A phenylalanine flanked by an aspartate and a serine marks this site on a DUF4160 domain-containing protein from Pseudomonadota. It sits in a loop, and a helix bearing arginine, leucines, alanine and glutamate completes the surface. The binder is an antibody Fv, numbered sequentially along each chain. Every structure and outcome here is a prediction, with no measured affinity behind it.

Target: MPTIVKLGNIAIRMFANDHNPPHFHIVSGKQQMSVLLSDFSPLVGSMNRKSLAIALEWAAQNKGRLNDEWQRLNP

Starting Fv: VH: QVQLVQSGAEMKKPGASVKVSCKASGYDLFFQIIHWVRQAPGQGLEWMGWIYILIGMTNYAQKFQDWVTMTRDTSINTAYMELRLRSDDTAVYYCARYKRLGGTRVLADWGQGTLVTVSS VL: DIQMTQSPSFLSASVGDRVTITCRASQGIGKSLAWYQQKPGKAPKLLIYAASSLNRGVPSRFGGSGSGTEFTLTISSLQPEDFATYYCQQNISLPLTFGPGTKVEIK

This is the structural model for those sequences.
């Protein structure tokens, strides 16, 4: 299971052979949240405000890389 | 009850700007995506764009890309839509809260609307 | 962009009538369709999501059906409070697009 990036204690991860629609996971300590690639809306889980903002600000600047990685892991 | 309350009606001339506010009561906008939709008098509904309140990220309909700015102030639980006005921009402007229901994207709660009248 | 159309544009009906409104999408949208009711001077109100699911608090006389490109809204026995304009909306892709509306008036 690849970690796409680490942002201090926050990890952004993406699974291979996963279900649509395209999504990624934010992990911070014991908290985990999945979000849609298309609009970053939360799907499952919970995340504190600060960690979520950090992760989504990175994701907004790296949306092309996340889309490419989804395609590579979920052909 | 969740409620979105918008600022009052405005009368403007072409070339002026208007800034419409949308204040949430009964919940925090922090995790919300707010959409803006307008309706010209006697006409249908036209989607303008959305703002993800947490990070200020926006997505504008191409028609409005150079004319609209959506912002927020989380300290007062308020979203804003600012539009540089043209003569054909007379409409009621609505804010609406995005929600996922049944795996689809819906506009679940709407503000009461703000009439913006543009006259020369 | 996905274009939405509705028919009829306007209908006149009596209390107790069965009303059917149709909506077409210019390309397949699965079941990613919502119906909104709007009364004069009021904001739209969500009635139906995912083509056929009633929103909370919506009377059971409202029903939705369809998938792909063709959808219907049915009111099984029209009530006085149902005289309004009805809009369909696709929500599979941005920009979100609405049908032009169907105005239901008293006969």
């Amino acid at each position: 299971m690849p970690t796409i990036v680490k942002l201090g204690n926050i990890a952004i991860r993406m699974f291979a052979n996963d279900h649509n629609p395209p999504h990624f996971h934010i992990v911070s300590g014991k908290q985990q949240m999945s979000v849609l690639l298309s609009d970053f809306s939360p799907l499952v889980g919970s995340m504190n405000r600060k960690s979520l903002a950090i992760a989504l600000e990175w994701a907004a600047q790296n949306k092309g890389r996340l889309n490419d990685e989804w395609q590579r892991l979920n052909p | 009850q969740v409620q979105l309350v918008q600022s009052g009606a405005e009368m403007k001339k072409p070339g002026a700007s208007v800034k419409v506010s949308c204040k949430a009561s009964g919940y925090d906008l922090f995790f919300q995506i707010i959409h803006w939709v307008r309706q010209a008098p006697g006409q249908g509904l036209e989607w303008m764009g959305w703002i993800y309140i947490l990070i200020g990220m926006t997505n504008y309909a191409q028609k409005f890309q150079d004319w609209v700015t959506m912002t927020r102030d989380t300290s007062i639980n308020t979203a804003y839509m600012e539009l540089r006005l043209r003569s054909d921009d007379t409409a009621v402007y609505y804010c609406a809260r995005y929600k996922r229901l049944g795996g689809t994207r819906v506009l679940a709660d709407w503000g009461q609307g703000t009439l913006v009248t543009v006259s020369s | 962009d996905i274009q939405m159309t509705q028919s009829p544009s306007f209908l006149s009906a009596s209390v107790g009538d069965r009303v059917t409104i149709t909506c077409r999408a210019s390309q397949g949208i699965g079941k990613s369709l919502a119906w909104y009711q709007q009364k004069p001077g009021k904001a739209p109100k969500l009635l139906i999501y995912a083509a056929s699911s009633l929103n909370r608090g919506v009377p059971s006389r409202f029903g939705g059906s369809g998938s792909g490109t063709e959808f219907t809204l049915t009111i099984s026995s029209l009530q006085p409070e149902d005289f309004a304009t009805y809009y369909c909306q696709q929500n599979i892709s941005l920009p979100l697009t609405f049908g032009p509306g169907t105005k239901v008036e008293i006969k």

At the start, CDR-H1 and CDR-H2 cover the target's helix from R49 to A60 and the loop residues D39 and F40, while CDR-H3 reaches target L36 and S41. Each mutant is built on the incumbent, the best design so far, and compared with it.

Heavy-chain L54Y replaces a CDR-H2 leucine that rests against L52 and A53 of the target helix. The mutant ranks lower and is set aside. It cannot be placed reliably on the target, so its contacts are unknown, but the ring may be too bulky to lie against the helix.

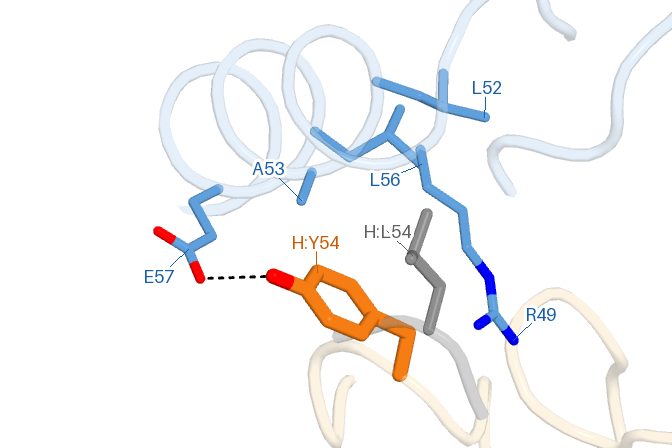
Heavy-chain L54Y near target L52, A53 and L56, with the old side chain gray, the new one orange and target residues blue. Only one of the repeated predictions is pictured each time, with dashes for its possible hydrogen bonds; the text counts only contacts that most of the models share.

Heavy-chain Y52Q replaces a CDR-H2 tyrosine that hydrogen-bonds to the backbone of target F40 and lies against F40 and L56. Predicted binding is stronger, and this becomes the incumbent. The glutamine only grazes target D39, F40 and L56. Heavy-chain M57 now meets D39, while heavy-chain Y98 loses its hydrogen bond to target S41. These contacts do not explain the gain.

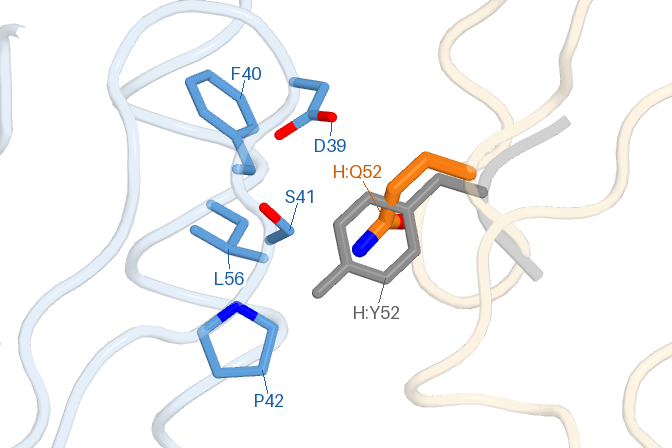
Heavy-chain Y52Q with target D39, F40 and L56.

In CDR-H1, heavy-chain F30E puts an acid in place of a ring lying against target R49. It scores below the incumbent. The glutamate keeps that contact and adds a salt bridge, which perhaps fails to repay the cost of drawing a charge out of water and losing nonpolar surface.

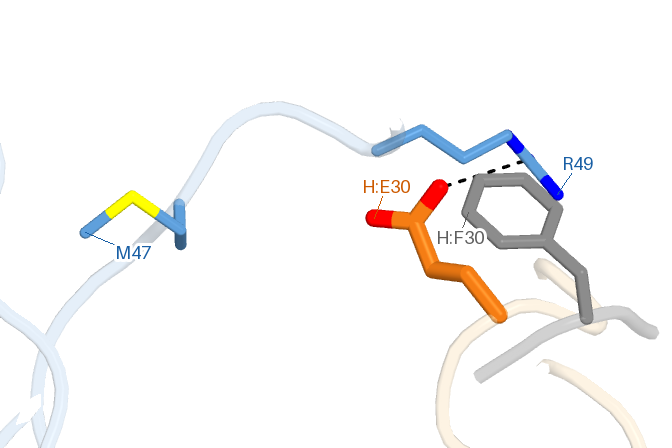
Heavy-chain F30E beside target M47 and R49.

Heavy-chain I55L alters the CDR-H2 side chain touching target F40, L56 and E57. Predicted affinity falls sharply. No dependable pose emerges. Leucine matches isoleucine in size but branches farther from the backbone, so shape probably matters where the target's loop and helix meet.

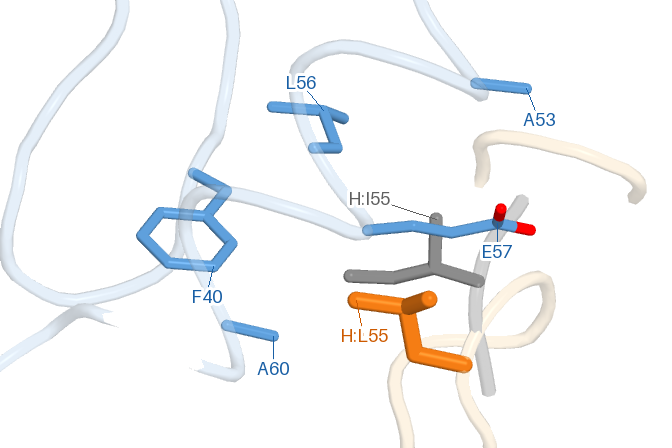
Heavy-chain I55L among target F40, L56 and E57.

Heavy-chain F30Y, Y98W and R100M change the residues contacting target R49, S41 and L43, respectively. The mutant ranks about level, and the incumbent stays. Both new rings keep the old partners, the methionine only skims target L36, P42 and L43, and heavy-chain R105 forms a salt bridge with target D39. Small gains and losses may cancel.

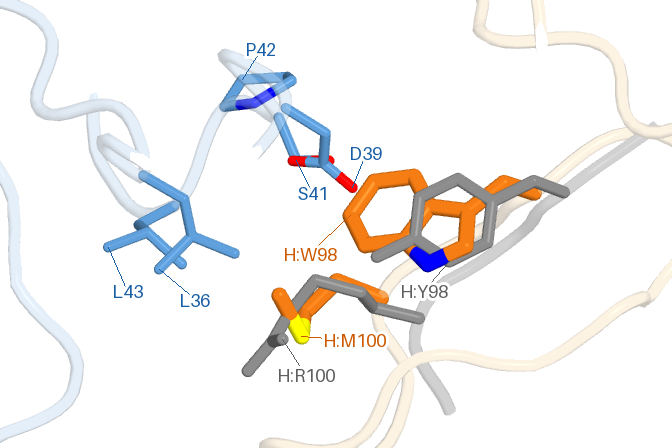
Heavy-chain Y98W and R100M near target L36, S41 and L43.

Light-chain L94E changes a CDR-L3 leucine with no lasting hold on the target. It scores above the incumbent and is carried forward. The glutamate makes no steady contact either, but heavy-chain Y98 regains its hydrogen bond to target S41. The benefit may be indirect, through the way the binder's loops sit.

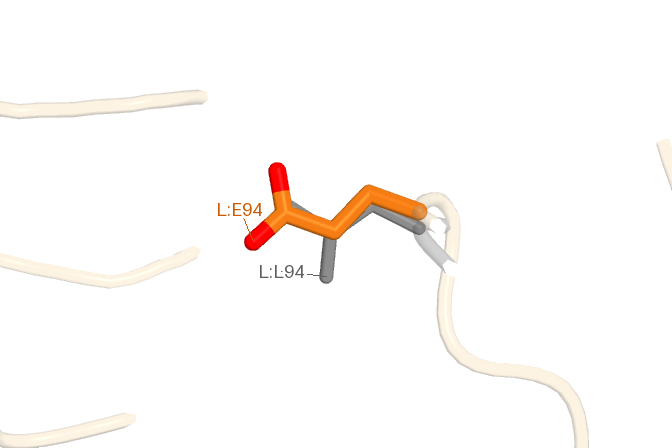
Light-chain L94E, with no target residue near enough to draw.

Heavy-chain R100K shortens a basic CDR-H3 side chain that lies along target L36 and L43. Predicted binding is weaker. The lysine just brushes L43, and heavy-chain Y98 lets go of target S41. A looser seating of CDR-H3 is one possible cause, since the charge is unchanged.

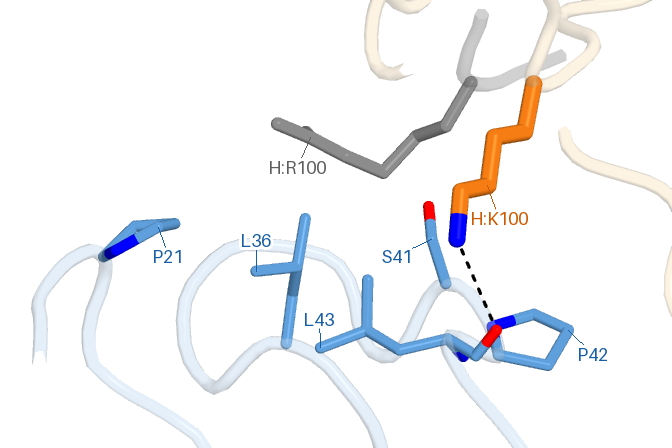
Heavy-chain R100K with target L36, S41 and L43.

Heavy-chain K99T replaces a CDR-H3 lysine that has no regular partner on the target. The ranking hardly moves, and the lysine stays. The threonine finds no partner either, and a salt bridge appearing between heavy-chain R105 and target D39 brings no evident benefit.

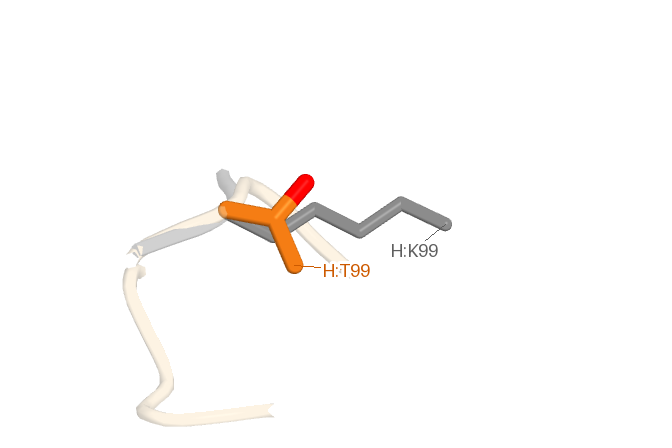
Heavy-chain K99T, with no target residue within drawing range.

Heavy-chain L54K, I55T and R100S come together. The old leucine touches target L52 and A53, the isoleucine F40, L56 and E57, and the arginine L36 and L43. The mutant scores far below the incumbent. Its pose is too uncertain to read. Making two nonpolar CDR-H2 contacts polar is a plausible cause, though the replacements cannot be separated.

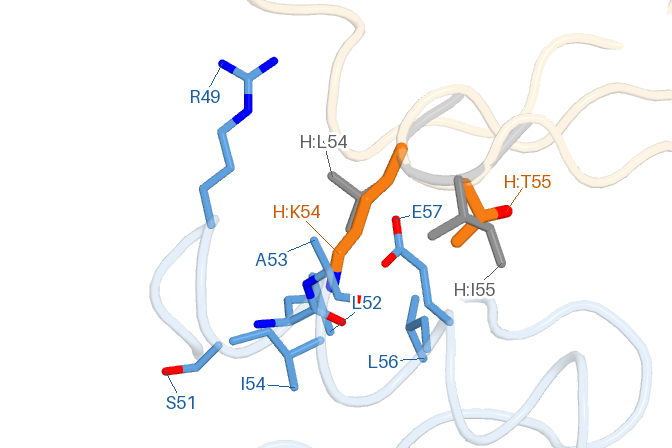
Heavy-chain L54K and I55T, laid onto the incumbent's pose, by target L52, A53, L56 and E57.

Heavy-chain F31Y and I33N, in CDR-H1, are joined by R100K. Beforehand, the phenylalanine meets target L52, the isoleucine D39 and S41, and the arginine L36 and L43. Predicted affinity is about unchanged, and nothing is adopted. The tyrosine adds target M33 and a hydrogen bond to the M47 backbone, the asparagine bonds to the D39 backbone, and the lysine keeps L43. Heavy-chain Y98 loses target S41, and light-chain E94 comes near the like charge of target D39. The CDR-H1 pair may be offsetting the lysine, which ranks lower alone.

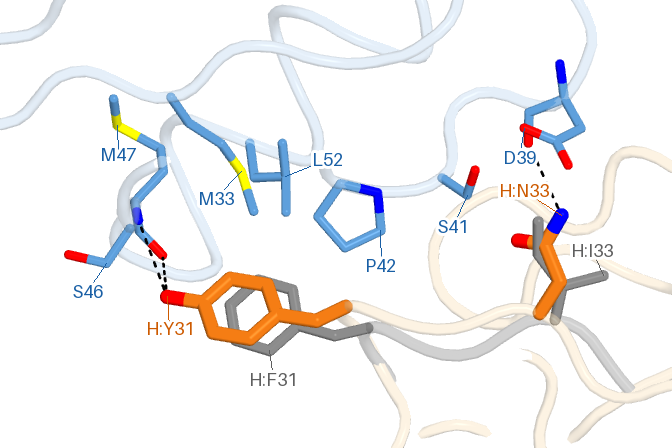
Heavy-chain F31Y and I33N with target M33, D39, M47 and L52.

Heavy-chain Y98N removes a CDR-H3 ring that touches and hydrogen-bonds to target S41. The mutant scores level with the incumbent and is not kept. The asparagine scarcely reaches target D39 and S41, while heavy-chain R105 pairs with D39. The tyrosine's bond seems dispensable, or else the salt bridge makes up for it.

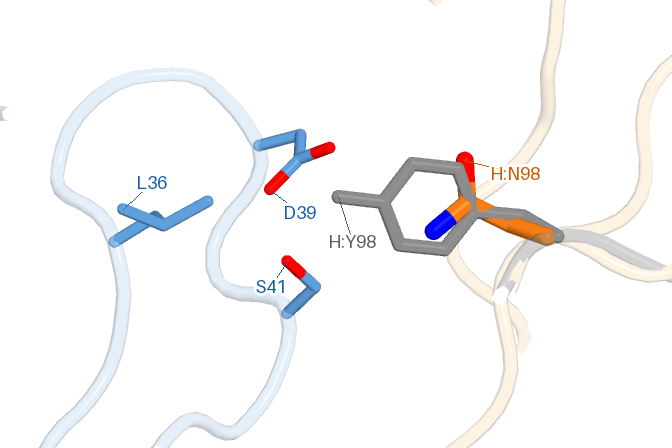
Heavy-chain Y98N near target D39 and S41.

Heavy-chain F31Y and I33N return, this time with G103D and R105L in CDR-H3. The old F31 touches target L52 and I33 touches D39 and S41, while G103 and R105 make no steady contact. Predicted affinity rises greatly, and all four enter the incumbent. The tyrosine spans target M33 and L52, the asparagine bonds to the D39 backbone, the leucine settles against S41, and the aspartate stays free. Heavy-chain R100 trades target L36 for a bond to the L43 backbone, and heavy-chain F30 gains target L52. Heavy-chain Y98 loses its hold on S41, and light-chain E94 again nears D39. A closer fit around the target loop is likely, but no single replacement can take the credit.

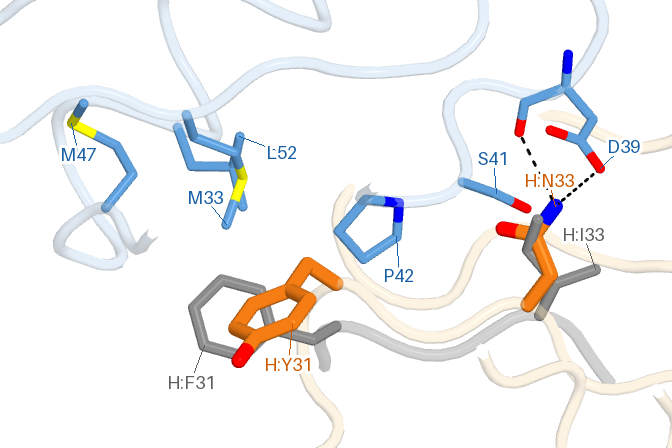
Heavy-chain F31Y and I33N beside target M33, D39, S41 and L52.

Heavy-chain F30N, I55S and Y98K replace a ring on target R49 and L52, the isoleucine on F40, L56 and E57, and a tyrosine now just grazing D39 and S41. The mutant ranks far lower. The asparagine shifts to target M33, the serine keeps only F40 and L56, and the lysine has no steady partner. Heavy-chain R100 also loses target L43. Reduced nonpolar cover over the helix probably contributes.

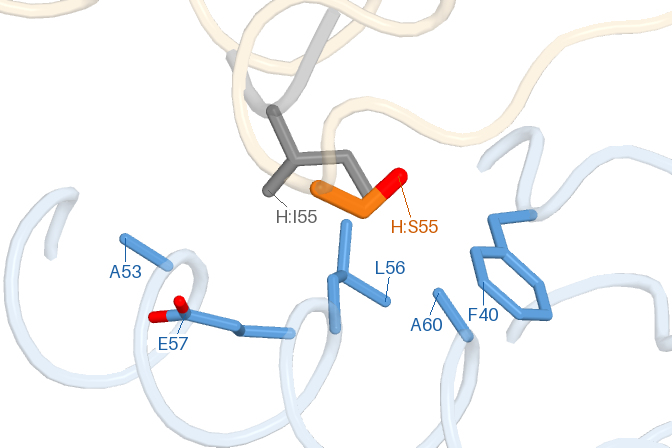
Heavy-chain I55S with target F40, L56 and E57.

Heavy-chain Y31E, Y98W and L105K alter the contacts with target M33 and L52, the faint touch on D39 and S41, and the packing against S41, respectively. Predicted binding weakens. The tryptophan hydrogen-bonds to target D39, and the lysine bonds to S41 and meets L36, but the glutamate makes only glancing contacts. A charge may be unwelcome beside the target's nonpolar M33, P42, M47 and L52.

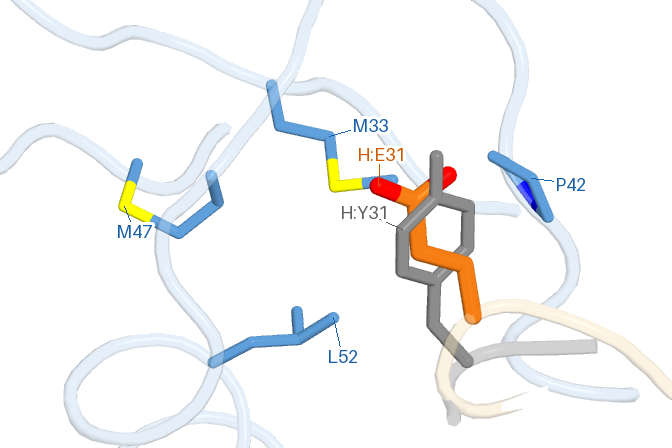
Heavy-chain Y31E facing target M33, P42, M47 and L52.

Heavy-chain F30I swaps out the ring that covers target R49 and L52. Predicted affinity holds about steady, and the phenylalanine remains. The isoleucine keeps only R49, and heavy-chain Y31 loses target M33. Nonpolar character seems to matter more here than an aromatic ring.

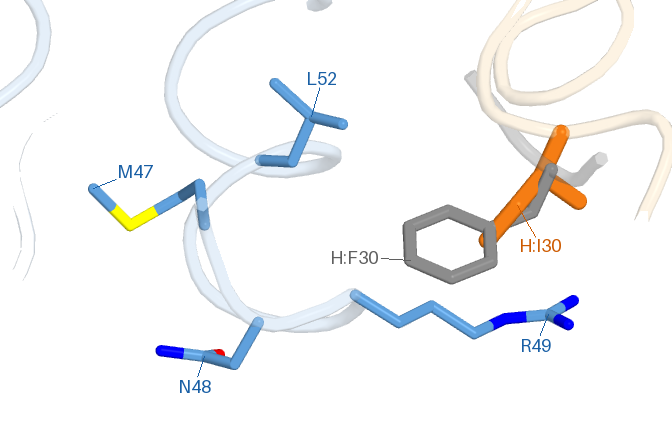
Heavy-chain F30I next to target R49 and L52.

Heavy-chain M57L and R100K are combined with light-chain N91Y. The methionine lies on target D39 and F40, the arginine touches L43 and bonds to its backbone, and the asparagine has no steady contact. This mutant scores below the incumbent. The leucine keeps only F40, the lysine touches L43 without the bond, and the tyrosine stays unengaged. Heavy-chain F30 and L105 also lose target L52 and S41, respectively, so the cost may be spread across the interface.

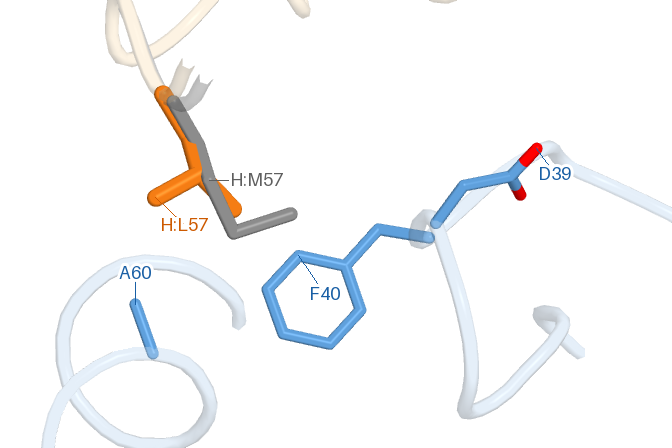
Heavy-chain M57L by target D39, F40 and A60.

Heavy-chain Y31P, Q32H and R100S replace the ring on target M33 and L52, a glutamine with no steady contact, and the arginine bonded to the L43 backbone. The mutant ranks higher and becomes the incumbent. The proline lightly touches target M33, F40, P42 and L52, the histidine grazes P42, and the serine rests on L43. These sparser contacts do not account for the gain, though proline might stiffen CDR-H1 in a useful shape.

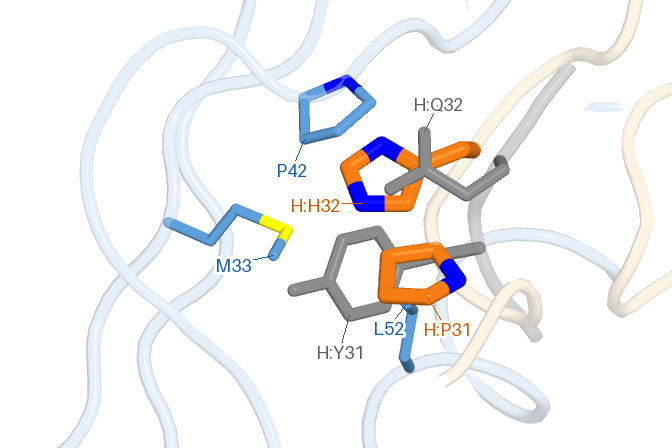
Heavy-chain Y31P and Q32H near target M33, P42 and L52.

Heavy-chain F30Y, Y98P and L105F change the ring on target R49 and L52, the tyrosine skimming D39 and S41, and the leucine on S41. Predicted binding is much weaker. The new tyrosine keeps both partners and bonds to the backbone of target M47 and R49, but the proline has no steady contact and the phenylalanine leaves S41, only brushing D39. As F30Y appeared earlier in a neutral mutant, a disturbed CDR-H3 is the likelier cause.

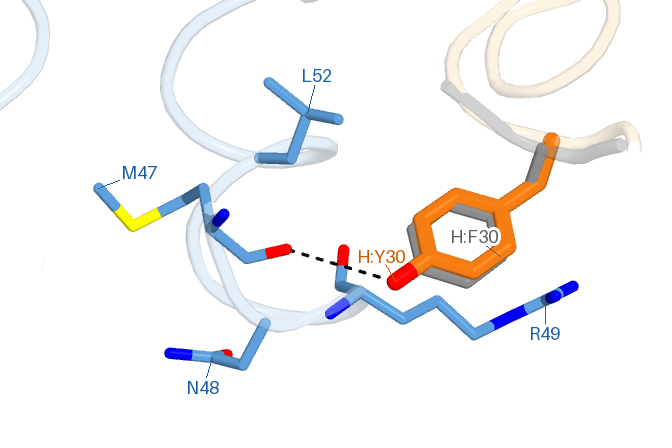
Heavy-chain F30Y with target M47, R49 and L52.

The best design overall carries heavy-chain F31P, Q32H, I33N, Y52Q, R100S, G103D and R105L, plus light-chain L94E. It ranks far above the start, with a confidently predicted interface.

Final Fv: VH: QVQLVQSGAEMKKPGASVKVSCKASGYDLFPHNIHWVRQAPGQGLEWMGWIQILIGMTNYAQKFQDWVTMTRDTSINTAYMELRLRSDDTAVYYCARYKSLGDTLVLADWGQGTLVTVSS VL: DIQMTQSPSFLSASVGDRVTITCRASQGIGKSLAWYQQKPGKAPKLLIYAASSLNRGVPSRFGGSGSGTEFTLTISSLQPEDFATYYCQQNISEPLTFGPGTKVEIK

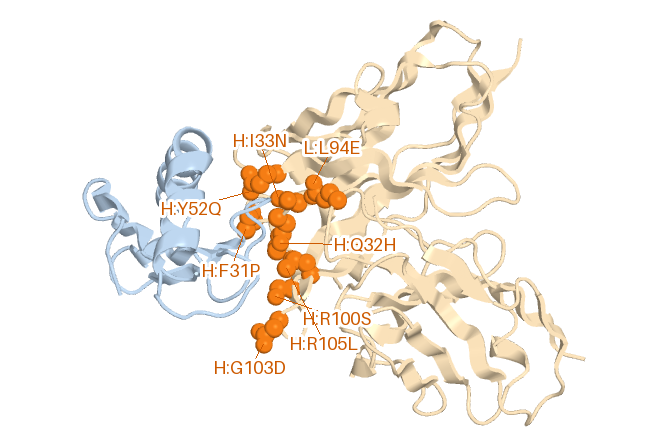
The final complex, with the target pale blue, the binder pale orange and side chains that differ from the start as orange spheres.

The predictions favor nonpolar side chains of the right shape over the target's helix and F40. Heavy-chain F30, for which isoleucine also serves, covers target R49 and L52. Heavy-chain L54 lies on target R49, L52 and A53, and heavy-chain I55 spans target F40, L56 and E57. Framework T74 of the heavy chain adds a hydrogen bond to R49.

Along the target loop, they favor uncharged partners: heavy-chain W50 against D39, M57 against D39 and F40, N33 bonding to the D39 backbone, L105 on S41 and a small S100 on L43. The asparagine, leucine and serine each arrive with other replacements, so their individual worth is uncertain. Glutamine is preferred to tyrosine at heavy-chain 52, and light-chain E94 is retained despite lying near the like charge of D39.

The predictions argue against a ring at heavy-chain 54, even a conservative leucine at 55, an acid at 30 and, less conclusively, polar residues at 54 and 55. Salt bridges to target R49 or D39 bring no predicted gain in these mutants, and extra hydrogen bonds do not reliably make up for poorer packing.